The target is a bacterial PqqD family protein with this sequence: MKRRKKSKREDIIAEWLQLYPIREFDSETDENGRVVVIVPRQENWLFRKILPKPNLPAGRVKLDEVGSFVWQCCDGEHTVANISKLLDEKFAERVKPADERTVVFLQQMYKEQFIKVYISRDNPPTVSE

The starting design is a 63-residue minibinder with this sequence: QDWEKAIYEYQYRERKEFVEENVKDPALRERLLRALEEKRREVGDGEFAEHLDELIEMIKRAQ

Modelled complex:
């Protein structure tokens, strides 16, 4: 078998495509079908330095049509690859390259704790490695 | 066209609005400046550093 060297970026994308994202924050849908995510502010590094024990109202992040679609798909039932395919089918050129851009979006959400990701559907990977 | 950057842009806006809401109180303004300058020293050059420099300048203009 011919061994092909992949870029580090391609490997990261391939790993992410197999994961099942699931929402961890509450959200609302506005009158136009756009998602507003309710973001806890308690652990913001800047707010903590200014307000020793911040108990601020939750933040609100309004997603556009594409982001709203991705968010709704983060239900533990879809792989990232499935989400990317659905996104490409619905929005075509607006989301190309769909795999890379979907992974970028999900990685940011994961880093900020908006989602968790699992190797298997709906469950933490206690039986998968 | 940058729907995948929405979370980054949210975080940027959150910090900017927080500074704007608190910069007029002299005590909070001083604490904001110290916190931002401390963070600025911790990071290298780049997009985040430019964001921090923008916030610092905003505070200095309010003094």
């Amino acid at each position: 078998m011919k061994r092909r060297k992949k870029s580090k970026r391609e490997d990261i994308i391939a790993e992410w495509l197999q994961l099942y994202p699931i929402r961890e924050f509450d959200s609302e849908t506005d009158e136009n079908g756009r998602v507003v995510v309710i973001v806890p502010r308690q652990e913001n590094w800047l707010f903590r330095k200014i307000l020793p024990k911040p108990n601020l109202p939750a933040g609100r992040v309004k997603l556009d049509e594409v982001g709203s679609f991705v968010w709704q798909c983060c239900d533990g039932e879809h792989t990232v690859a499935n989400i990317s395919k659905l996104l490409d089918e619905k929005f075509a050129e607006r989301v190309k390259p769909a795999d890379e851009r979907t992974v970028v979006f999900l990685q940011q959400m994961y880093k900020e704790q908006f989602i968790k990701v699992y190797i298997s559907r709906d469950n933490p990977p206690t039986v998968s490695e | 066209q940058d729907w995948e950057k929405a979370i980054y842009e949210y975080q940027y806006r959150e910090r900017k609005e927080f500074v704007e809401e608190n910069v007029k109180d002299p005590a909070l303004r001083e604490r904001l400046l110290r916190a931002l300058e401390e963070k600025r020293r911790e990071v290298g050059d780049g997009e985040f550093a430019e964001h921090l420099d923008e916030l610092i300048e905003m505070i200095k203009r309010a003094q």

The binder has three helices. Near its beginning, helix 1 lies against a target surface where hydrophobic residues such as Val66, Phe105, Met109 and Phe114 mix with the charged Arg101 and Glu112. It then passes a strand at target Val61 and, together with helices 2 and 3, meets a largely hydrophobic stretch of the target running from Trp45 to Leu51.

All structures and binding effects described here are computed, and none has been tested experimentally. Each round alters the working design, meaning the best one so far, and is judged against it.

## Round 1: I7Y

Binder Ile7, on helix 1, rests against target Met109, Glu112 and Phe114. What happens when it becomes tyrosine?

Predicted binding is greatly reduced, and the substitution is dropped. The variant cannot be placed on the target with confidence, so there are no new contacts to inspect. A plausible reading is that the large ring does not fit the space that isoleucine occupies.

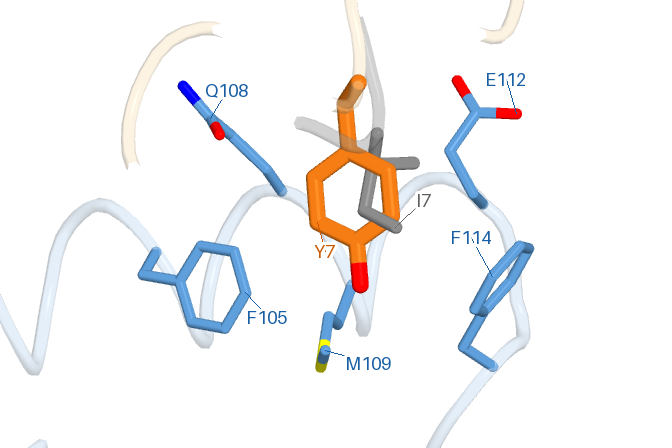
I7Y is shown with the old side chain in gray, the new one in orange, and target Phe105, Gln108, Met109, Glu112 and Phe114 in blue. These views use one predicted model apiece and draw its polar contacts as dashes; the description keeps to bonds found in a majority of the models.

## Round 2: F18L

Farther along helix 1, binder Phe18 touches target Leu46, Phe47, Ile50 and Leu51. How does leucine compare?

The substitution is predicted to be neutral, so Phe18 stays. Leucine keeps all these partners except Leu51. Elsewhere, binder Ile7 reaches target Gln108, and binder Arg31 hydrogen-bonds to the backbone of target Lys49. The patch appears to accept a hydrophobic side chain without an aromatic ring.

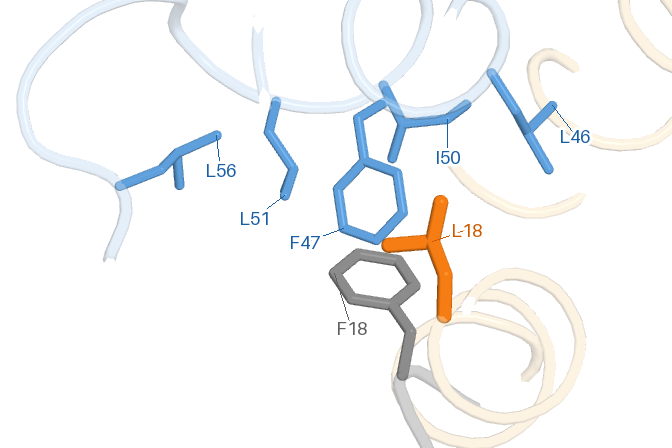
F18L is shown beside target Leu46, Phe47, Ile50, Leu51 and Leu56.

## Round 3: L36P

Binder Leu36, on helix 2, lies against target Leu46. What does proline do here?

The variant ranks far lower, has no reliable bound model, and is discarded. Proline lacks the backbone NH that a helix uses for hydrogen bonding, so it may distort helix 2 as well as remove leucine's hydrophobic contact.

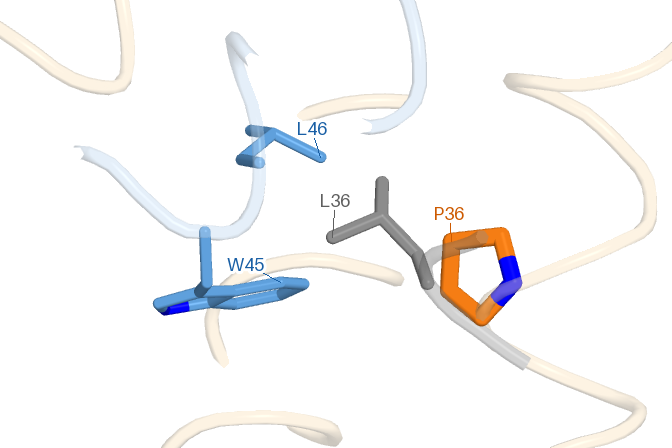
L36P is overlaid on the earlier design's pose, near target Trp45 and Leu46.

## Round 4: Q1H

Gln1, just ahead of the binder's first helix, only grazes target Arg101. How does histidine fare in its place?

Predicted binding is essentially unchanged, and Gln1 is retained. Histidine also only brushes Arg101, while binder Ile7 picks up target Gln108. A terminal side chain so loosely engaged probably contributes little in either form.

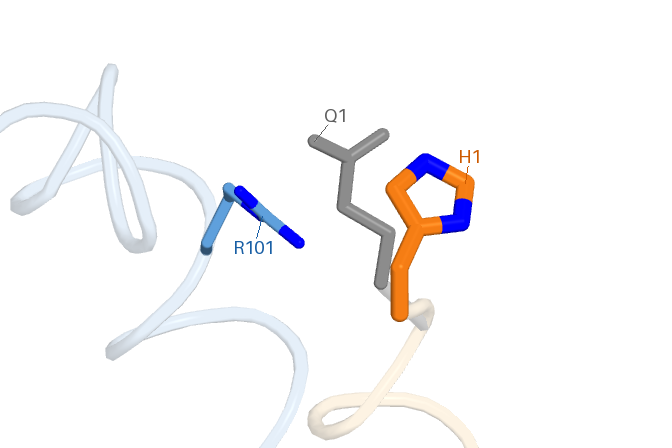
Q1H is shown next to target Arg101.

## Round 5: Y8M

Binder Tyr8, on helix 1, leans on target Gln108. What follows from exchanging its ring for methionine?

Predicted binding is improved, and Y8M enters the working design. Met8 still touches Gln108, and binder Tyr10 gains a hydrogen bond to the backbone of target Arg60. The slimmer, more flexible side chain may let the helix settle more comfortably on the target.

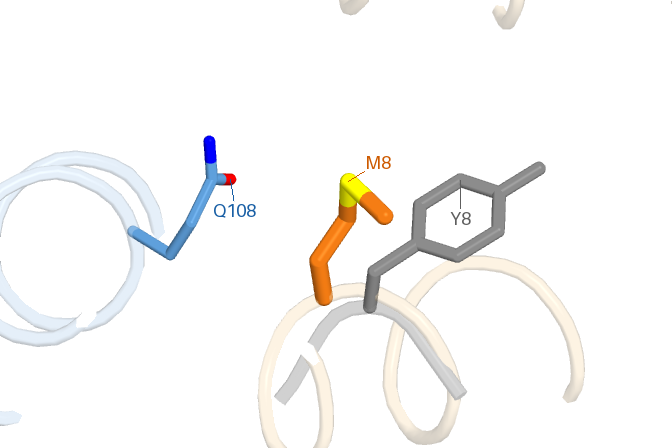
Y8M is shown beside target Gln108.

## Round 6: I7E + F18L

Binder Ile7 now sits among target Leu63, Phe105, Met109, Glu112 and Phe114, while binder Phe18 covers target Leu46, Phe47, Ile50 and Leu51. What if they become glutamate and leucine, respectively?

The pair is expected to reduce affinity sharply and is rejected. No trustworthy bound arrangement emerges. Since F18L was neutral on the starting design, suspicion falls on I7E, which would put a negative charge in hydrophobic surroundings beside the target's acidic Glu112.

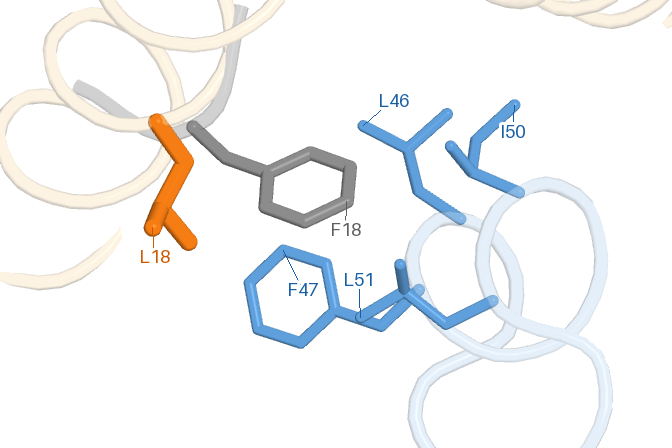
F18L is overlaid on the earlier design's pose, with target Leu46, Phe47, Ile50 and Leu51.

## Round 7: E4F

Binder Glu4, on helix 1, forms a salt bridge with target Arg101 and also lies against Val104 and Phe105. How does phenylalanine suit this mixed neighborhood?

It ranks much lower, so Glu4 remains. The ring touches target Val104, Phe105 and Gln108 but leaves Arg101. Binder Ile7 loses target Phe105, and binder Tyr10 trades target Arg60 for Val39. Hydrophobic bulk apparently cannot make up for the missing charge pair and may shift the helix.

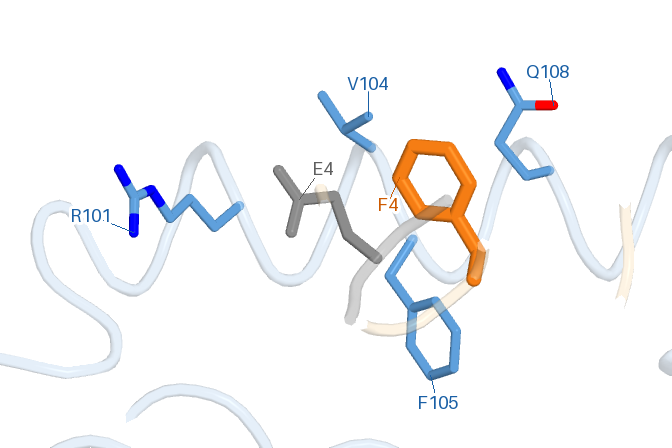
E4F is shown with target Arg101, Val104, Phe105 and Gln108.

## Round 8: Y10R + A35R

Binder Tyr10 contacts target Arg60 and Val61, hydrogen-bonding to the Arg60 backbone. On helix 2, binder Ala35 touches target Lys49. What comes of placing arginine at both positions?

Predicted binding is reduced, and neither substitution is kept. Binder Arg10 retains only Val61. Binder Arg35 meets target Leu46 and Ile50 and bonds to the Leu46 backbone, while binder Phe18 loses those same partners. The salt bridge from binder Glu38 to target Lys49 also disappears. Arg35 may be crowding its neighbors, though its effect cannot be separated from that of Arg10.

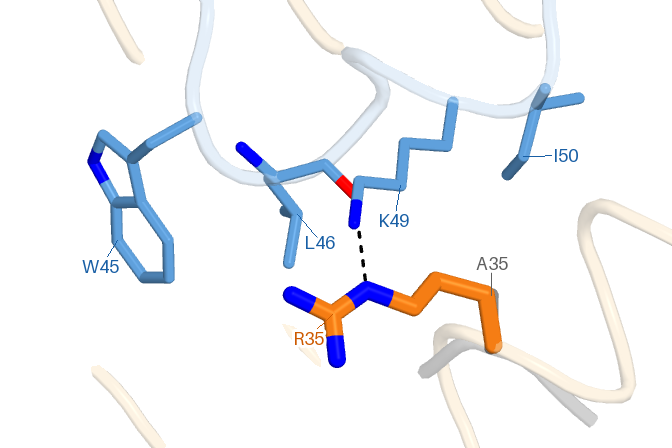
A35R is shown with target Trp45, Leu46, Lys49 and Ile50.

## Round 9: F18W

Binder Phe18 spans target Leu46, Phe47, Ile50 and Leu51. How does this patch respond to tryptophan?

The substitution is predicted to be deleterious and is set aside. Despite its greater size, tryptophan reaches only Phe47 and Ile50. Its rigid double ring probably matches the contours of the patch less well.

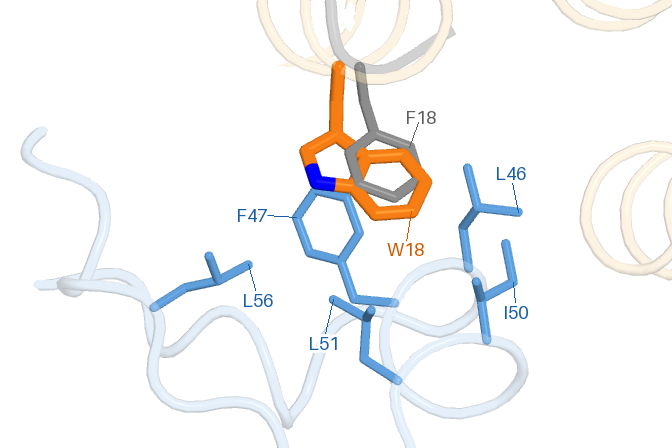
F18W is shown among target Leu46, Phe47, Ile50, Leu51 and Leu56.

## Round 10: E4K + I7V

Binder Glu4 pairs with target Arg101, and binder Ile7 nestles among target Leu63, Phe105, Met109, Glu112 and Phe114. What happens when lysine reverses the first residue's charge and valine shortens the second?

Predicted binding falls steeply, and the working design stands. Binder Lys4 touches target Phe105 and Gln108 with no salt bridge, and Val7 keeps only Glu112 and Phe114. Hydrogen bonds from binder Tyr10 and Gln11 vanish too. Repulsion from Arg101 and looser hydrophobic packing could both contribute.

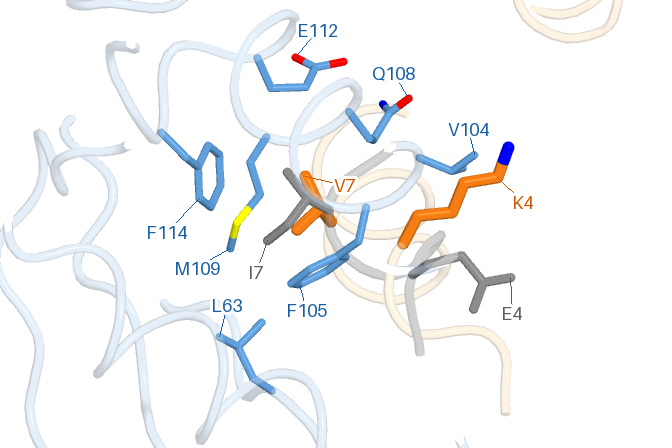
E4K + I7V is shown with target Leu63, Val104, Phe105, Gln108, Met109, Glu112 and Phe114.

## Round 11: I7G + Q11S

Binder Ile7 fills that same cluster, and one turn along, binder Gln11 touches target Phe114 and hydrogen-bonds to Glu112. What is the effect of glycine at 7 and serine at 11?

The variant ranks lower and is not adopted. Gly7 merely skims target Val61, Lys62 and Leu63, and Ser11 hardly reaches Val61, Glu112 and Phe114. Binder Trp3 gains target Val70, and binder Met8 gains target Met109 and Glu112. This repacking may partly offset the loss of the larger side chains, though glycine also tends to destabilize helices.

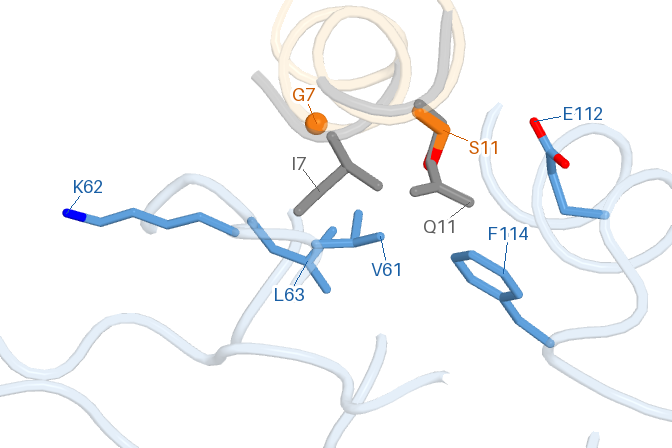
I7G + Q11S is shown with the old binder overlaid on the new pose, near target Val61, Lys62, Leu63, Glu112 and Phe114.

## Round 12: L36S

In the working design, binder Leu36 touches target Trp45 and Leu46. How does serine perform there?

It is predicted to be strongly deleterious, so Leu36 stays. As with proline, the complex cannot be modeled confidently. Serine keeps the backbone NH, which suggests that the shared problem is the loss of leucine's hydrophobic bulk, although both replacements also favor helices less.

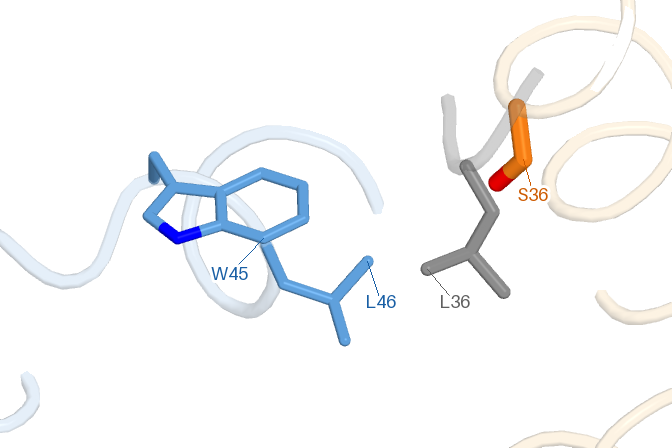
L36S is overlaid on the earlier design's pose, beside target Trp45 and Leu46.

## Round 13: F18I

Binder Phe18 still contacts target Leu46, Phe47, Ile50 and Leu51. Where does isoleucine rank?

It ranks about level, and Phe18 is retained. Ile18 touches target Asn44 and Phe47, as binder Arg15 now does, and binder Asn22 reaches target Leu51. Meanwhile, binder Tyr10 loses target Arg60, and binder Ala35 loses target Lys49. The gains and losses seem to cancel.

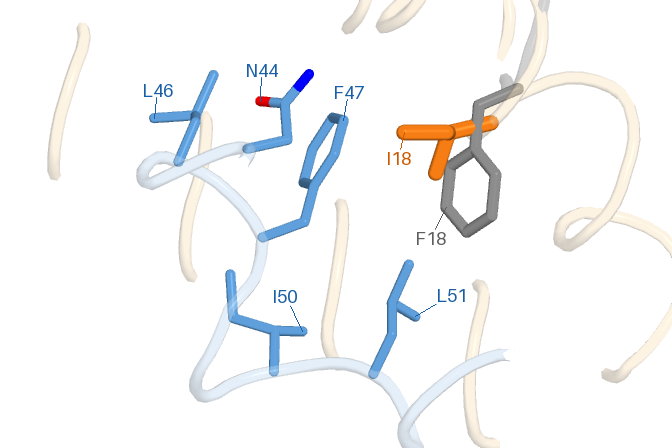
F18I is shown with target Asn44, Leu46, Phe47, Ile50 and Leu51.

## Round 14: K39L

Binder Lys39, on helix 2, lies against target Trp45. What does leucine make of this aromatic neighbor?

The substitution is expected to reduce affinity greatly and is discarded. Leu39 still touches Trp45, but binder Leu52 on helix 3 no longer does, and binder Glu38 loses its salt bridge with target Lys49. Lysine's flexible, unbranched chain may accommodate Trp45 in a way that preserves the surrounding contacts.

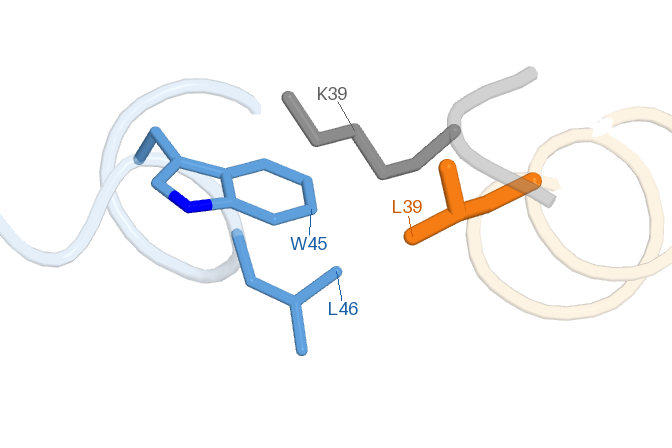
K39L is shown beside target Trp45 and Leu46.

## Round 15: K39V

What if binder Lys39, alongside target Trp45, becomes the shorter valine instead?

This variant also ranks far below the working design and is dropped. Val39 contacts target Leu46 in place of Trp45, and binder Leu52 again loses Trp45. Both branched hydrophobic replacements thus appear to disturb packing around the tryptophan.

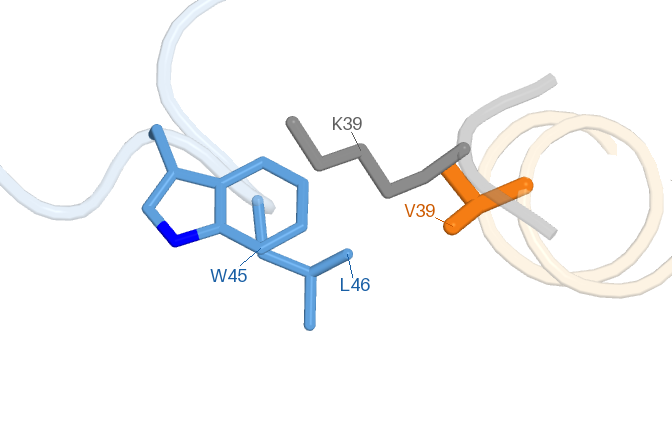
K39V is shown near target Trp45 and Leu46.

## Round 16: K39E

Glutamate is flexible like lysine but shorter and oppositely charged. How does it serve where binder Lys39 meets target Trp45?

Predicted binding is reduced, though less than with leucine or valine, and Lys39 remains. Glu39 makes only glancing contact with target Trp45 and Leu46. Among other shifts, binder Phe18 loses target Leu46, binder Tyr10 moves from target Arg60 to Val39, and binder Glu14 gains target Phe47. A polar tip may suit this position, with lysine's longer, positively charged chain the better partner for an aromatic ring.

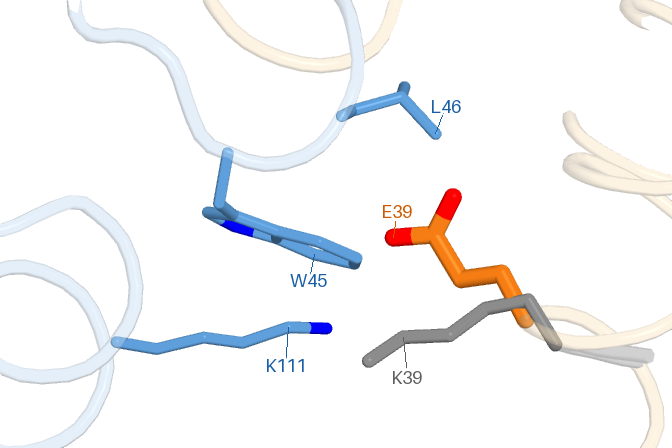
K39E is shown with the old binder overlaid on the new pose, along with target Trp45, Leu46 and Lys111.

## Round 17: Y10K + E14P

On helix 1, binder Tyr10 contacts target Arg60 and Val61, and binder Glu14 forms a salt bridge with target Arg41. What results from lysine at 10 and proline at 14?

Predicted binding drops sharply, no dependable placement is found, and the pair is rejected. Proline would remove the salt bridge and could kink the helix, while lysine adds positive charge near target arginines. Either or both could be responsible.

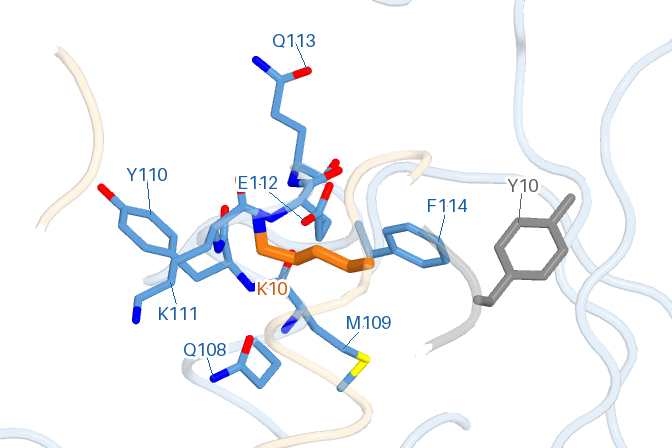
Y10K is overlaid on the earlier design's pose, with target residues Gln108 through Phe114.

## Round 18: A6Q + Y10A

Binder Ala6, on helix 1, has no consistent contact with the target. A turn away, binder Tyr10 touches target Arg60 and Val61 and bonds to the Arg60 backbone. What happens when position 6 grows to glutamine and position 10 shrinks to alanine?

The pair is expected to enhance affinity and joins the working design. Gln6 lies against target Leu63 and Phe105 and hydrogen-bonds to both the backbone and side chain of target Asp64. Ala10 keeps Val61. Binder Glu14 gains target Phe47, while binder Gln11 loses its hydrogen bond to target Glu112. Glutamine's contacts offer one explanation and the room freed by alanine another, but neither substitution is tested alone.

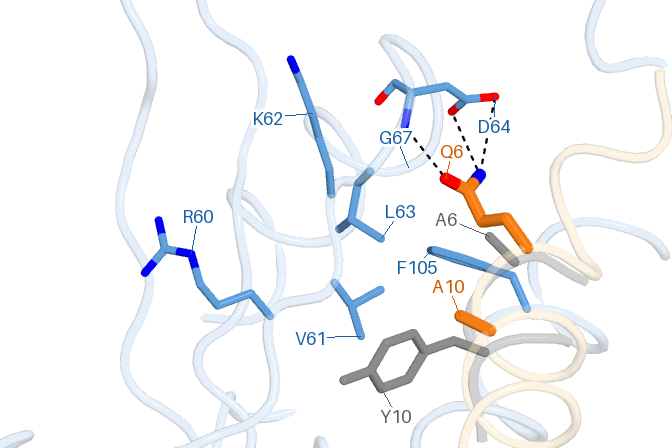
A6Q + Y10A is shown with target Arg60 through Asp64, Gly67 and Phe105.

## What the target wants from a binder

The best design overall carries A6Q + Y8M + Y10A, ranks far higher than the start, and has a confidently predicted interface.

Its sequence is: QDWEKQIMEAQYRERKEFVEENVKDPALRERLLRALEEKRREVGDGEFAEHLDELIEMIKRAQ

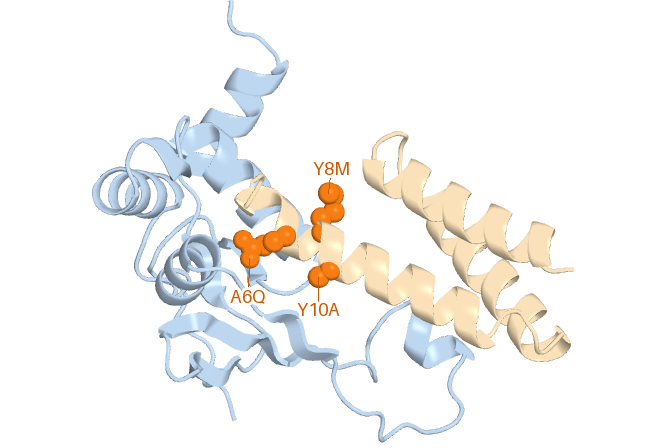
The final complex shows the target in pale blue and the binder in pale orange, with the side chains from A6Q + Y8M + Y10A as orange spheres.

On binder helix 1, the predictions favor glutamate at 4 to pair with target Arg101, and isoleucine at 7 to fill the cluster around target Phe105, Met109 and Phe114. They prefer methionine to tyrosine at 8, and favor glutamine at 6, reaching target Asp64, in combination with alanine at 10. Position 18 accepts phenylalanine, leucine or isoleucine about equally. Binder Trp3 packs broadly and Glu14 pairs with target Arg41, though neither contribution is tested in isolation.

On binder helix 2, the predictions favor hydrophobic leucine at 36 and long, flexible lysine at 39, which join binder Leu52 around target Trp45.

They disfavor proline within these helices, an aromatic ring at 4 or 7, tryptophan at 18, serine at 36, and branched hydrophobic or acidic residues at 39. On the weaker evidence of paired substitutions, they also discourage shrinking or charging position 7 and adding positive charge at 4, 10 or 35.